Client: The target is a DUF433 domain-containing protein: MIELTVKVLEFNCLCMVDVVVDEDVRHGKPIIEGTRVTVEEVLGMLEAGMEFDEIKSEYGVEKEGVQAAVRYASSFMKGEKTGSLA

The starting antibody Fv, with its heavy (HC) and light (LC) chains each numbered sequentially, is: VH: EVQLVESGGGLVQPGRSLRLSCTASGFYFRFSDMSWVRQAPGKGLEWVAEIERPDDPSHTEYAESVKGRFTISRDDSKSIVYLQMNSLRTEDTALYYCTRDHYAQVREHGLFNHSLDVWGKGTTVTVSS VL: DIQMTQSPSSVSASVGDRVTITCRASQSIYSLLNWYQQKPGKAPKLLIYAASNLQSGVPSRFSGSGSGTDFTLTISSLQPEDFASYFCQQGLDLPLTFGGGTKVEME

Backbone model:
């Protein structure tokens, strides 16, 4: 029962989109997992006024990936991430 | 309306240079990869060059037949992609198309597909003595 | 470089005919194969991307199939506006490479 509950939570986490660094993609810039779209690009799309549906249909970034990009960027503003690790 | 409009073609002698321009409108140019594709008279299609969306610098690739002679570049403030063609040869004679490369994931296997989903009308380059 | 071999080079057909065009890659390209239509004096137009996906605005009489190295474009019932040249293109790697084309002409 408790083990099944943990398995369900782990399954839900496997569906989450994350920000990753792959040295062979976009020269190691932070990208949305499973895409070639950088965090910087996602923020630029939002700045340009794109809706989630357009970002998904035109660039292949799901709503969860947009949220991941925003979380990644906001962690630098809170001081949870610094450029010292870049 | 999504549009690509090429210009700068013409008749030139071998060894000379030309610069082609392609003006984009109706889409977010700064988030798009762009290519040039050429078609010699009565022949098939040959990919020439690619420039990725801005990445300081934008990454470029070239067909072996043009490497070292042609340079692709972009001006995102004007939504223009360029093809600088140096040391032109008679075999460079073709109709040159500007294209948008929609480089997107295929869900079935997660790999990425290059598809050229927007084309201009092309600009003609003739290289002859 | 990935070579694309397209056949036939031409086909004569009548309105209403079923037309099949094939494309073979020199190595596996998974499903990363695109089809284009080009009418005389016009730019190519994307018909099908990633083997079987219809581009927006393309009539459903066009279909694509295949994976690995062998791919097929089918026009289920040829219409007058379908007389044109057709090209396949592999989308896996740069340099992008095209098949030699198939001209579909009126019988």
């Amino acid at each position: 029962m408790i083990e099944l509950t943990v398995k369900v939570l782990e399954f839900n986490c496997l569906c989450m989109v994350d920000v990753v660094v792959d040295e062979d993609v976009r020269h190691g810039k932070p990208i949305i997992e499973g895409t070639r779209v950088t965090v910087e690009e996602v923020l630029g799309m939002l700045e340009a006024g794109m809706e989630f549906d357009e970002i998904k249909s035109e660039y292949g970034v799901e709503k969860e990936g947009v949220q991941a990009a925003v979380r990644y960027a906001s962690s630098f503003m809170k001081g949870e991430k610094t450029g010292s690790l870049a | 309306e999504v549009q690509l409009v090429e210009s700068g073609g013409g008749l030139v002698q071998p060894g000379r240079s030309l610069r082609l321009s392609c003006t984009a409108s109706g889409f977010y140019f700064r988030f798009s990869d762009m290519s040039w594709v050429r078609q010699a008279p009565g022949k098939g299609l040959e990919w020439v060059a690619e420039i990725e969306r801005p990445d300081d610098p934008s990454h470029t690739e070239y067909a072996e037949s043009v490497k070292g002679r042609f340079t692709i570049s972009r001006d995102d403030s004007k939504s223009i992609v360029y093809l600088q063609m140096n040391s032109l040869r008679t075999e460079d004679t073709a109709l040159y198309y500007c294209t948008r490369d929609h480089y997107a994931q295929v869900r079935e296997h997660g790999l990425f597909n290059h598809s050229l989903d927007v084309w201009g009308k092309g600009t003609t380059v003739t290289v002859s003595s | 470089d990935i070579q694309m071999t397209q056949s036939p080079s031409s086909v004569s057909a009548s309105v209403g005919d079923r037309v099949t065009i094939t494309c073979r890659a020199s190595q596996s390209i998974y499903s990363l194969l695109n089809w284009y239509q080009q009418k005389p004096g016009k730019a190519p137009k994307l018909l099908i991307y990633a083997a079987s996906n219809l581009q927006s605005g393309v009539p459903s009489r066009f279909s694509g199939s295949g994976s690995g190295t062998d791919f097929t474009l089918t026009i289920s019932s040829l219409q007058p506006e379908d007389f044109a040249s057709y090209f396949c293109q592999q989308g896996l790697d740069l340099p992008l490479t095209f098949g030699g084309g198939t001209k579909v002409e009126m019988e």

Consultant: Every structure and change in binding here is predicted, not measured.

Client: How does HC F31L/F112K fare in the first round?

Consultant: It underperforms the start badly in silico. Beforehand, HC Phe31 rests against target Glu41, Gly44, Met45, Met50 and Tyr59, while HC Phe112 covers target Thr35 and Arg36. The variant has no reliable pose. Leucine may underfill its site and lysine may repel the arginine, but their effects cannot be separated. The start remains the reference.

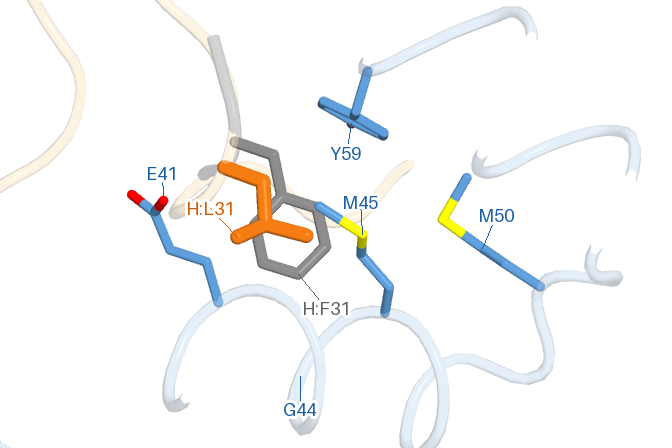
HC F31L is shown with the old side chain gray, the new one orange, and target Glu41, Gly44, Met45, Met50 and Tyr59 blue. In every panel, a dashed line is a polar contact in that particular model; the text goes by what most predictions agree on, which may be fewer bonds.

Client: What about HC R100K/Q105L?

Consultant: It roughly matches the reference in silico and is not kept. HC Lys100 forms a salt bridge with target Glu58, which the arginine only grazed, but HC Leu105 gives up the glutamine's contact with target Gly34. Nearby, HC Asp56 pairs with target Lys29 while HC His59 leaves target His27. Gains and losses may cancel.

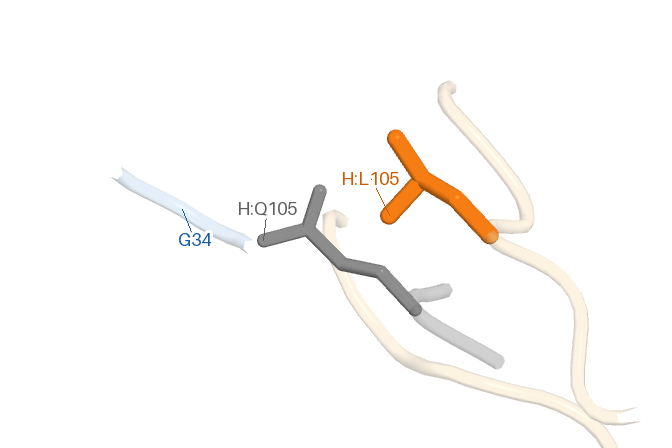
HC Q105L is shown with target Gly34.

Client: And HC Y28H/S32R?

Consultant: This pair outperforms the reference in silico and replaces it. HC Ser32, in CDR-H1, had no lasting contact. Arginine reaches target Glu58, forming a salt bridge and a hydrogen bond to its backbone, and lies against target Tyr59. HC His28 keeps the tyrosine's contact with target Met50 but loses target Ala48. Arginine's length and charge plausibly help, though neither mutation is tested alone.

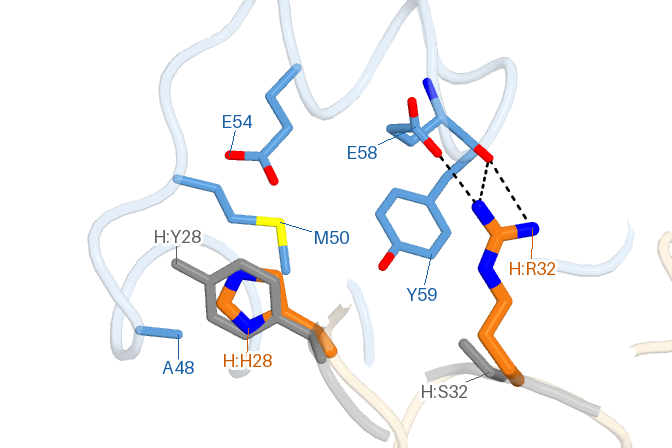
HC Y28H/S32R is shown with target Ala48, Met50, Glu54, Glu58 and Tyr59.

Client: What does HC R53E/R100S do?

Consultant: In silico it underperforms by a wide margin. HC Arg53 had a salt bridge with target Glu41, despite sitting near target Arg26 and Arg36, and HC Arg100 only brushed target Glu58. Glutamate facing glutamate could be repulsive, but no dependable pose emerges to show it.

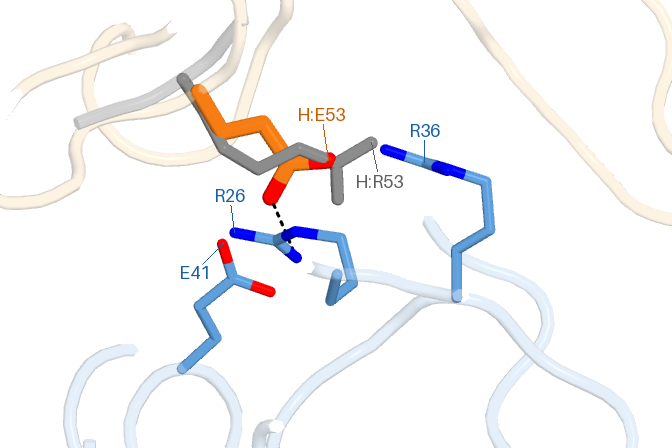
HC R53E is shown with target Arg26, Arg36 and Glu41.

Client: How about HC R53P/H102K?

Consultant: It outperforms in silico, becoming the reference. HC Pro53 sacrifices the salt bridge and only skims target Arg26 and Glu41, while neighbouring HC Glu52 gains a salt bridge with target Arg26. Removing a positive charge beside the target's arginines may outweigh the lost pairing. HC Lys102 has no steady partner, where histidine grazed target Glu58, so its share is unclear.

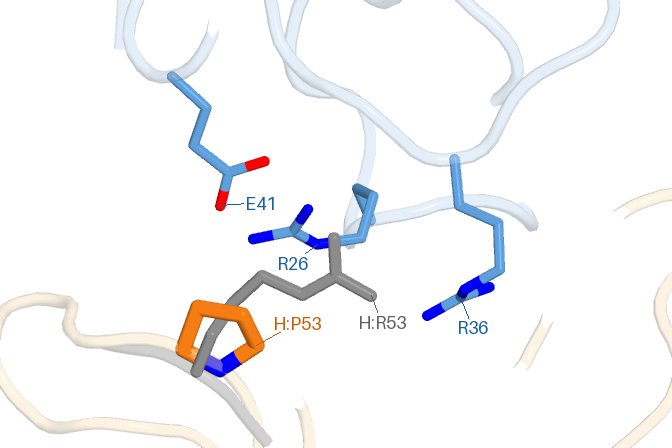
HC R53P is shown with target Arg26, Arg36 and Glu41.

Client: What comes of HC H59L/Y103W?

Consultant: The variant underperforms in silico. HC Leu59 still touches target His27 but cannot make the histidine's hydrogen bond, and HC Trp103 lies against target Arg36 as the tyrosine did. HC Glu52 also loses its hydrogen bond to target His27, and HC Asp55 its salt bridge with target Lys29. This target loop seems to prefer polar partners.

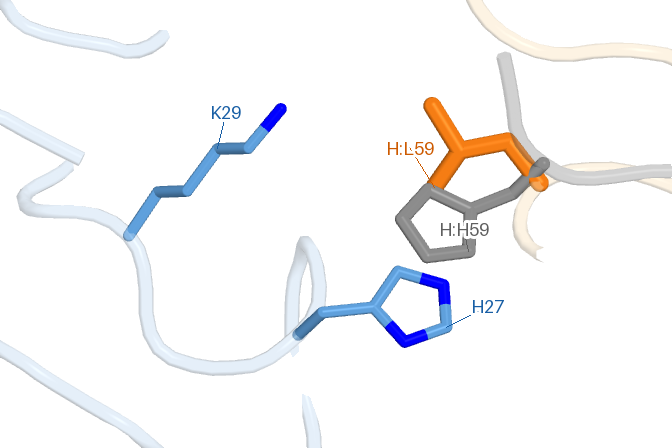
HC H59L is shown with target His27 and Lys29.

Client: And the round with HC H28N/E52N?

Consultant: It underperforms heavily in silico. In the reference, HC His28 touches target Met50, while HC Glu52 pairs with target Arg26 and Arg36 and hydrogen-bonds to target His27. Neutral, shorter asparagine cannot supply those salt bridges. That is a likely cost, although the variant cannot be placed with confidence and either mutation could contribute.

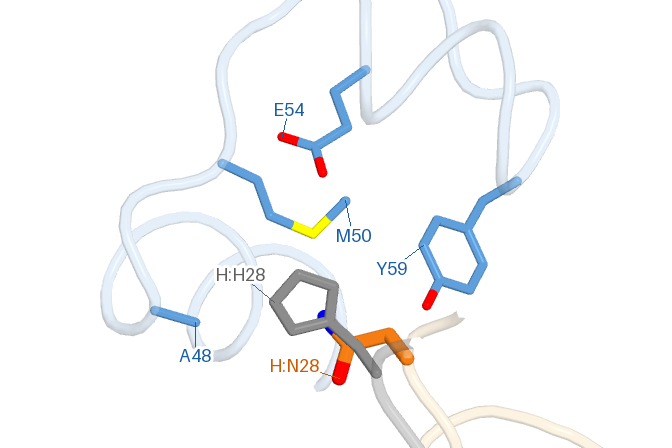
HC H28N is shown with target Ala48, Met50, Glu54 and Tyr59.

Client: Where does HC P53S/F112R land?

Consultant: Far below the reference: it underperforms sharply in silico. HC Phe112 spread across target Val25, Thr35 and Arg36. Arginine retains only target Arg36, bringing like charges together. HC Ser53 hydrogen-bonds to target Arg26 and Glu41, which proline scarcely reached, but this apparently fails to compensate.

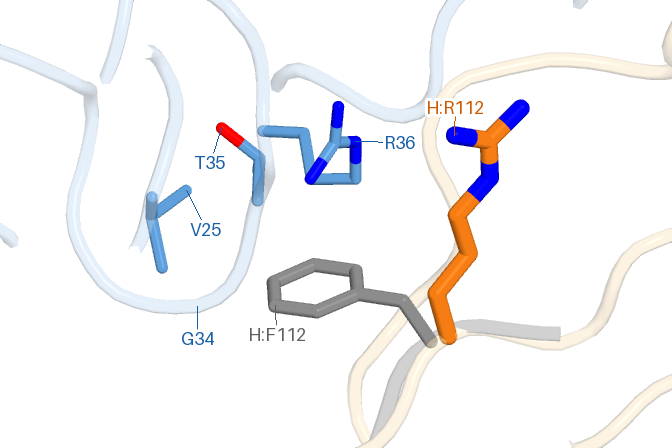
HC F112R is shown with target Val25, Gly34, Thr35 and Arg36.

Client: What happens with HC R32N/Q105G?

Consultant: It underperforms the reference in silico. HC Asn32 hydrogen-bonds to target Tyr59 but lacks the arginine's hold on target Glu58, and HC Gly105 loses the glutamine's contact with target Gly34. A short amide is probably a poor substitute for a long cation facing that acid.

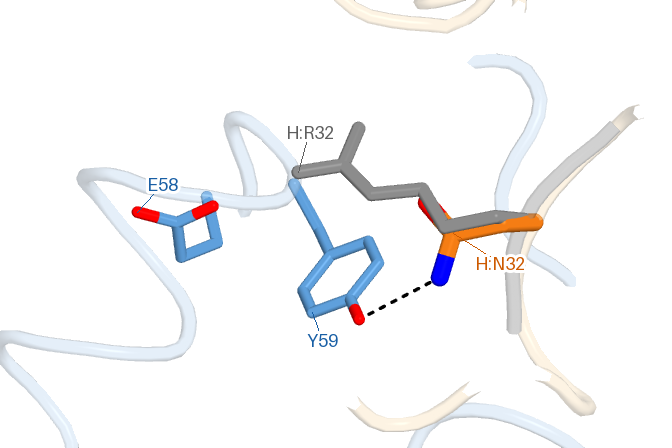
HC R32N is shown with target Glu58 and Tyr59.

Client: And HC R32S/P53R?

Consultant: Restoring these starting residues underperforms severely in silico. HC Ser32 lets go of target Glu58 and Tyr59. HC Arg53 regains the salt bridge with target Glu41 that proline lacks, but again sits near the positive target Arg26. Both the lost anchor and the repulsion may count.

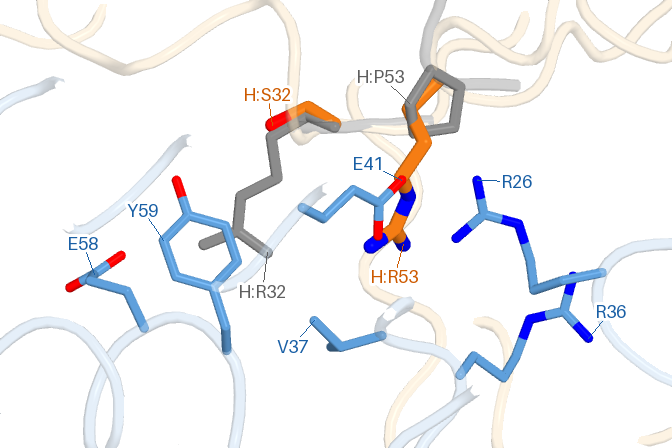
HC R32S/P53R is shown with target Arg26, Arg36, Glu41, Glu58 and Tyr59.

Client: How does HC H28D/P53Y compare?

Consultant: In silico, it greatly underperforms. HC His28 lay against target Met50, and HC Pro53 just reached target Arg26 and Glu41. Aspartate may suit methionine poorly, and tyrosine may be too bulky, but without a trustworthy pose both ideas are conjecture.

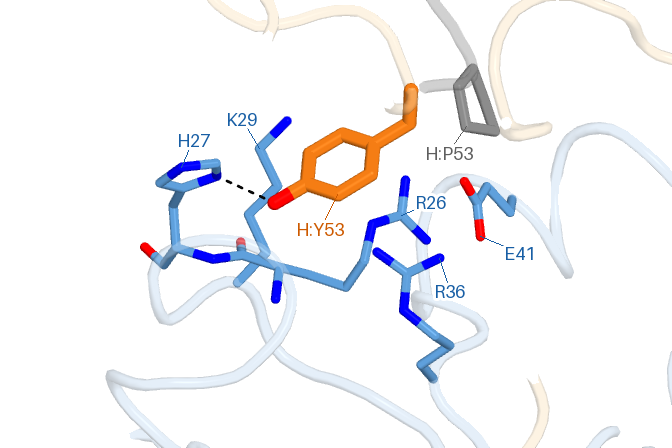
HC P53Y is shown with target Arg26, His27, Lys29, Arg36 and Glu41.

Client: What about HC R30V/Y103Q?

Consultant: That pair underperforms by a long way in silico. HC Val30 loses the arginine's hydrogen bond to the backbone of target Gly44, which a nonpolar side chain cannot donate. HC Gln103 abandons the tyrosine's packing against target Arg36 and merely brushes target Tyr59. The blame cannot be divided from this round.

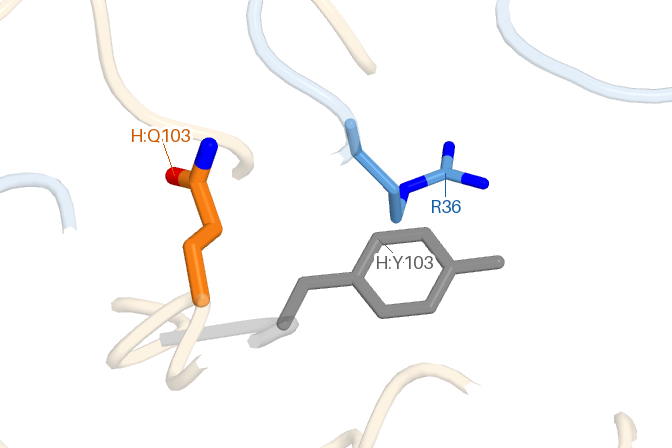
HC Y103Q is shown with target Arg36.

Client: And HC S58A/Y103G?

Consultant: It outperforms in silico and is carried forward as the reference. HC position 58 has no stable contact before or after. HC Gly103 gives up target Arg36 and only grazes target Glu58 and Tyr59, but other residues move in. HC Asp33 forms a salt bridge with target Arg36, HC Pro53 settles against target Glu41, and HC Ala104 makes a backbone-to-backbone hydrogen bond with target Glu58. Removing the ring may give CDR-H3 room and flexibility to reseat, though HC Ala58 could also contribute.

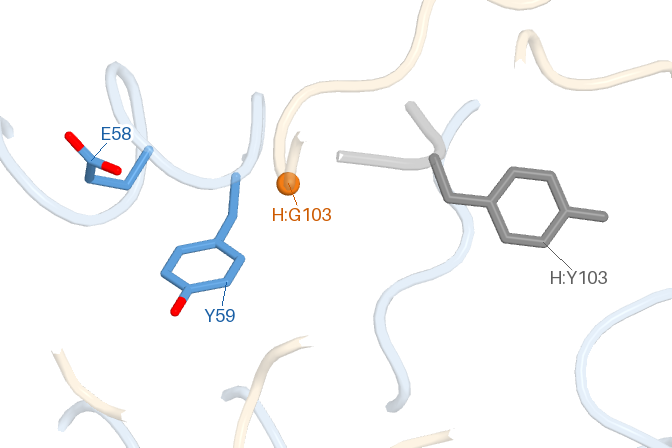
HC Y103G is shown with target Glu58 and Tyr59, the old binder laid onto the new pose.

Client: What does HC A104Y/R107P give?

Consultant: A design that underperforms strongly in silico. HC Tyr104 loses both the alanine's backbone bond to target Glu58 and its packing against target Tyr59. HC Pro107 loses the arginine's contact with target Gly34. Added bulk, a stiffer backbone or both may displace the loop.

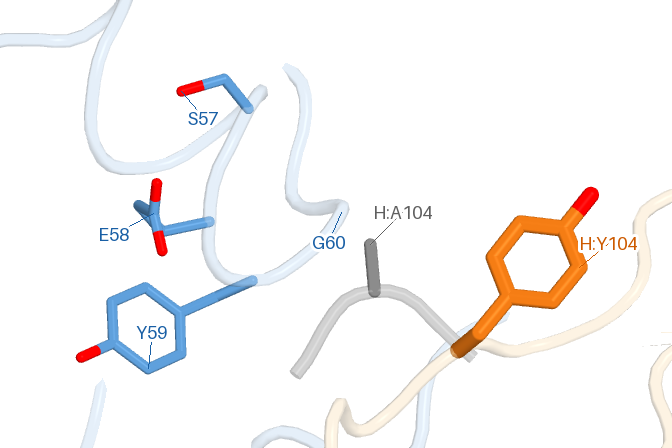
HC A104Y is shown with target Ser57, Glu58, Tyr59 and Gly60.

Client: How about HC R32S/A104R?

Consultant: This round underperforms drastically in silico. HC Ser32 loses the salt bridge to target Glu58 and hardly meets target Tyr59, while HC Arg104 keeps none of the alanine's contacts with them. HC Lys102 takes up target Glu58, apparently without making good the loss.

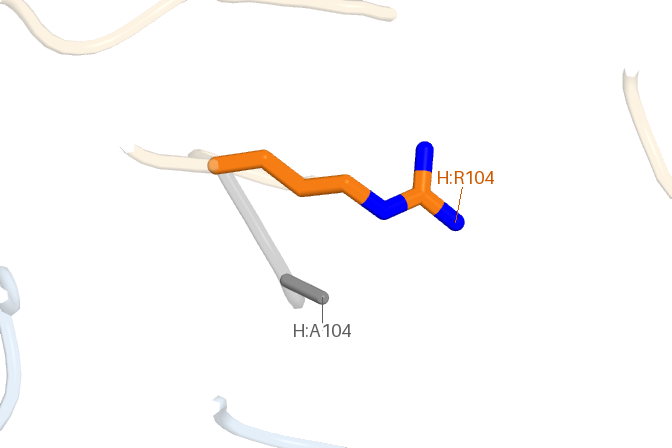
HC A104R is shown with the old binder laid onto the new pose and no target residue near enough to draw.

Client: And HC R32N/Q105Y?

Consultant: It underperforms in silico. HC Asn32 again trades the salt bridge with target Glu58 for a hydrogen bond to target Tyr59. HC Tyr105 meets target Gly34, where glutamine only skimmed target Arg36, but HC Ala104 and Arg107 lose their contacts. HC Lys102 pairs with target Glu58 here too, suggesting that it matters which residue supplies the charge.

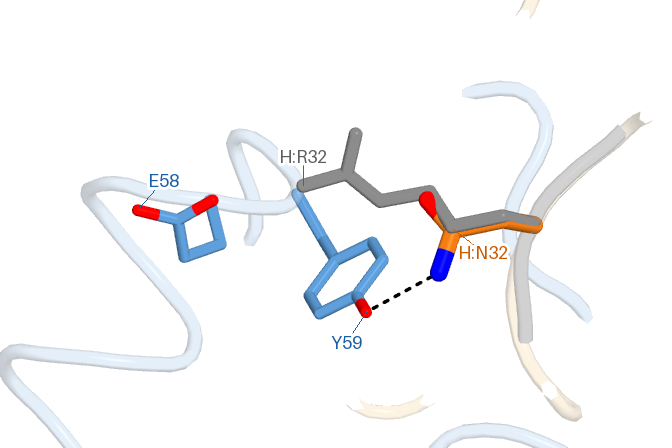
HC R32N is shown with target Glu58 and Tyr59.

Client: What happens with HC H28Y/F31L?

Consultant: It underperforms the reference by a large margin in silico. HC Tyr28 extends the histidine's contact with target Met50 to target Gly44, Met45 and Ala48. HC Leu31 keeps target Glu41, Met45 and Tyr59 but loses target Gly44 and Met50, and HC Ala104 leaves target Glu58 and Tyr59. Broader packing nearby seemingly cannot replace the phenylalanine ring, though the tyrosine may carry its own cost.

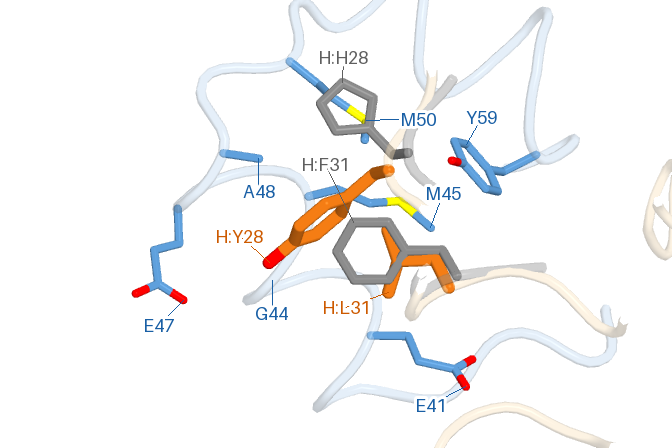
HC H28Y/F31L is shown with target Glu41, Gly44, Met45, Ala48, Met50 and Tyr59.

Client: Which design ranks highest overall?

Consultant: The one carrying HC Y28H/S32R/R53P/S58A/H102K/Y103G, with the LC unchanged. It far outperforms the start in silico, and its interface is predicted with confidence. Its sequence is: VH: EVQLVESGGGLVQPGRSLRLSCTASGFHFRFRDMSWVRQAPGKGLEWVAEIEPPDDPAHTEYAESVKGRFTISRDDSKSIVYLQMNSLRTEDTALYYCTRDKGAQVREHGLFNHSLDVWGKGTTVTVSS VL: DIQMTQSPSSVSASVGDRVTITCRASQSIYSLLNWYQQKPGKAPKLLIYAASNLQSGVPSRFSGSGSGTDFTLTISSLQPEDFASYFCQQGLDLPLTFGGGTKVEME

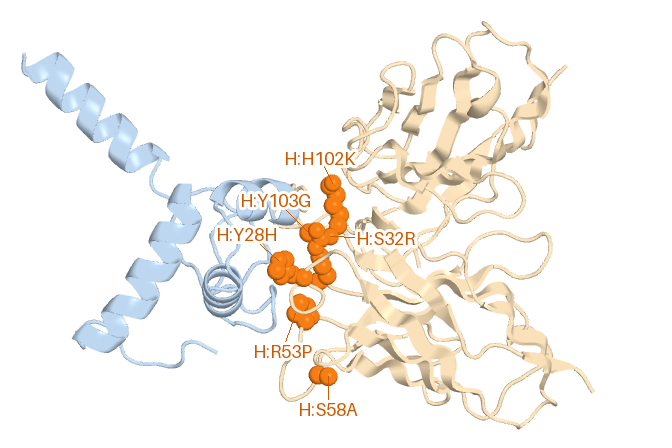
The whole final complex is shown with the target pale blue, the binder pale orange and side chains that differ from the start as orange spheres.

Client: What does this target want from a binder?

Consultant: The predictions favor an interface carried by the HC loops, although paired mutations make each positional preference an inference.

Against the target's helices, they favor an aromatic ring at HC 31, spanning the patch around target Met45, Met50 and Tyr59, and a long cation at HC 32 for target Glu58. Alongside, HC His28 touches target Met50, and HC Arg30 donates a hydrogen bond to the backbone of target Gly44.

Facing the target's basic loops, they favor acids: HC Asp33 for target Arg36, HC Glu52 for target Arg26 and Arg36, and HC Asp55 for target Lys29. HC His59 offers a hydrogen bond to target His27, and compact, uncharged proline suits HC 53.

In CDR-H3, they favor glycine at HC 103 and alanine at HC 104, which appear to let the backbone approach target Glu58. HC Arg107 rests on target Gly34, and HC Phe112 covers target Val25 and Gly34 to Arg36.

The predictions argue against positive charge at HC 112, leucine at HC 31, short side chains at HC 30 or 32, a neutral residue at HC 52, and bulk at HC 53 or 104. They also suggest judging a salt bridge by its surroundings, since one that brings like charges together may cost more than it gives.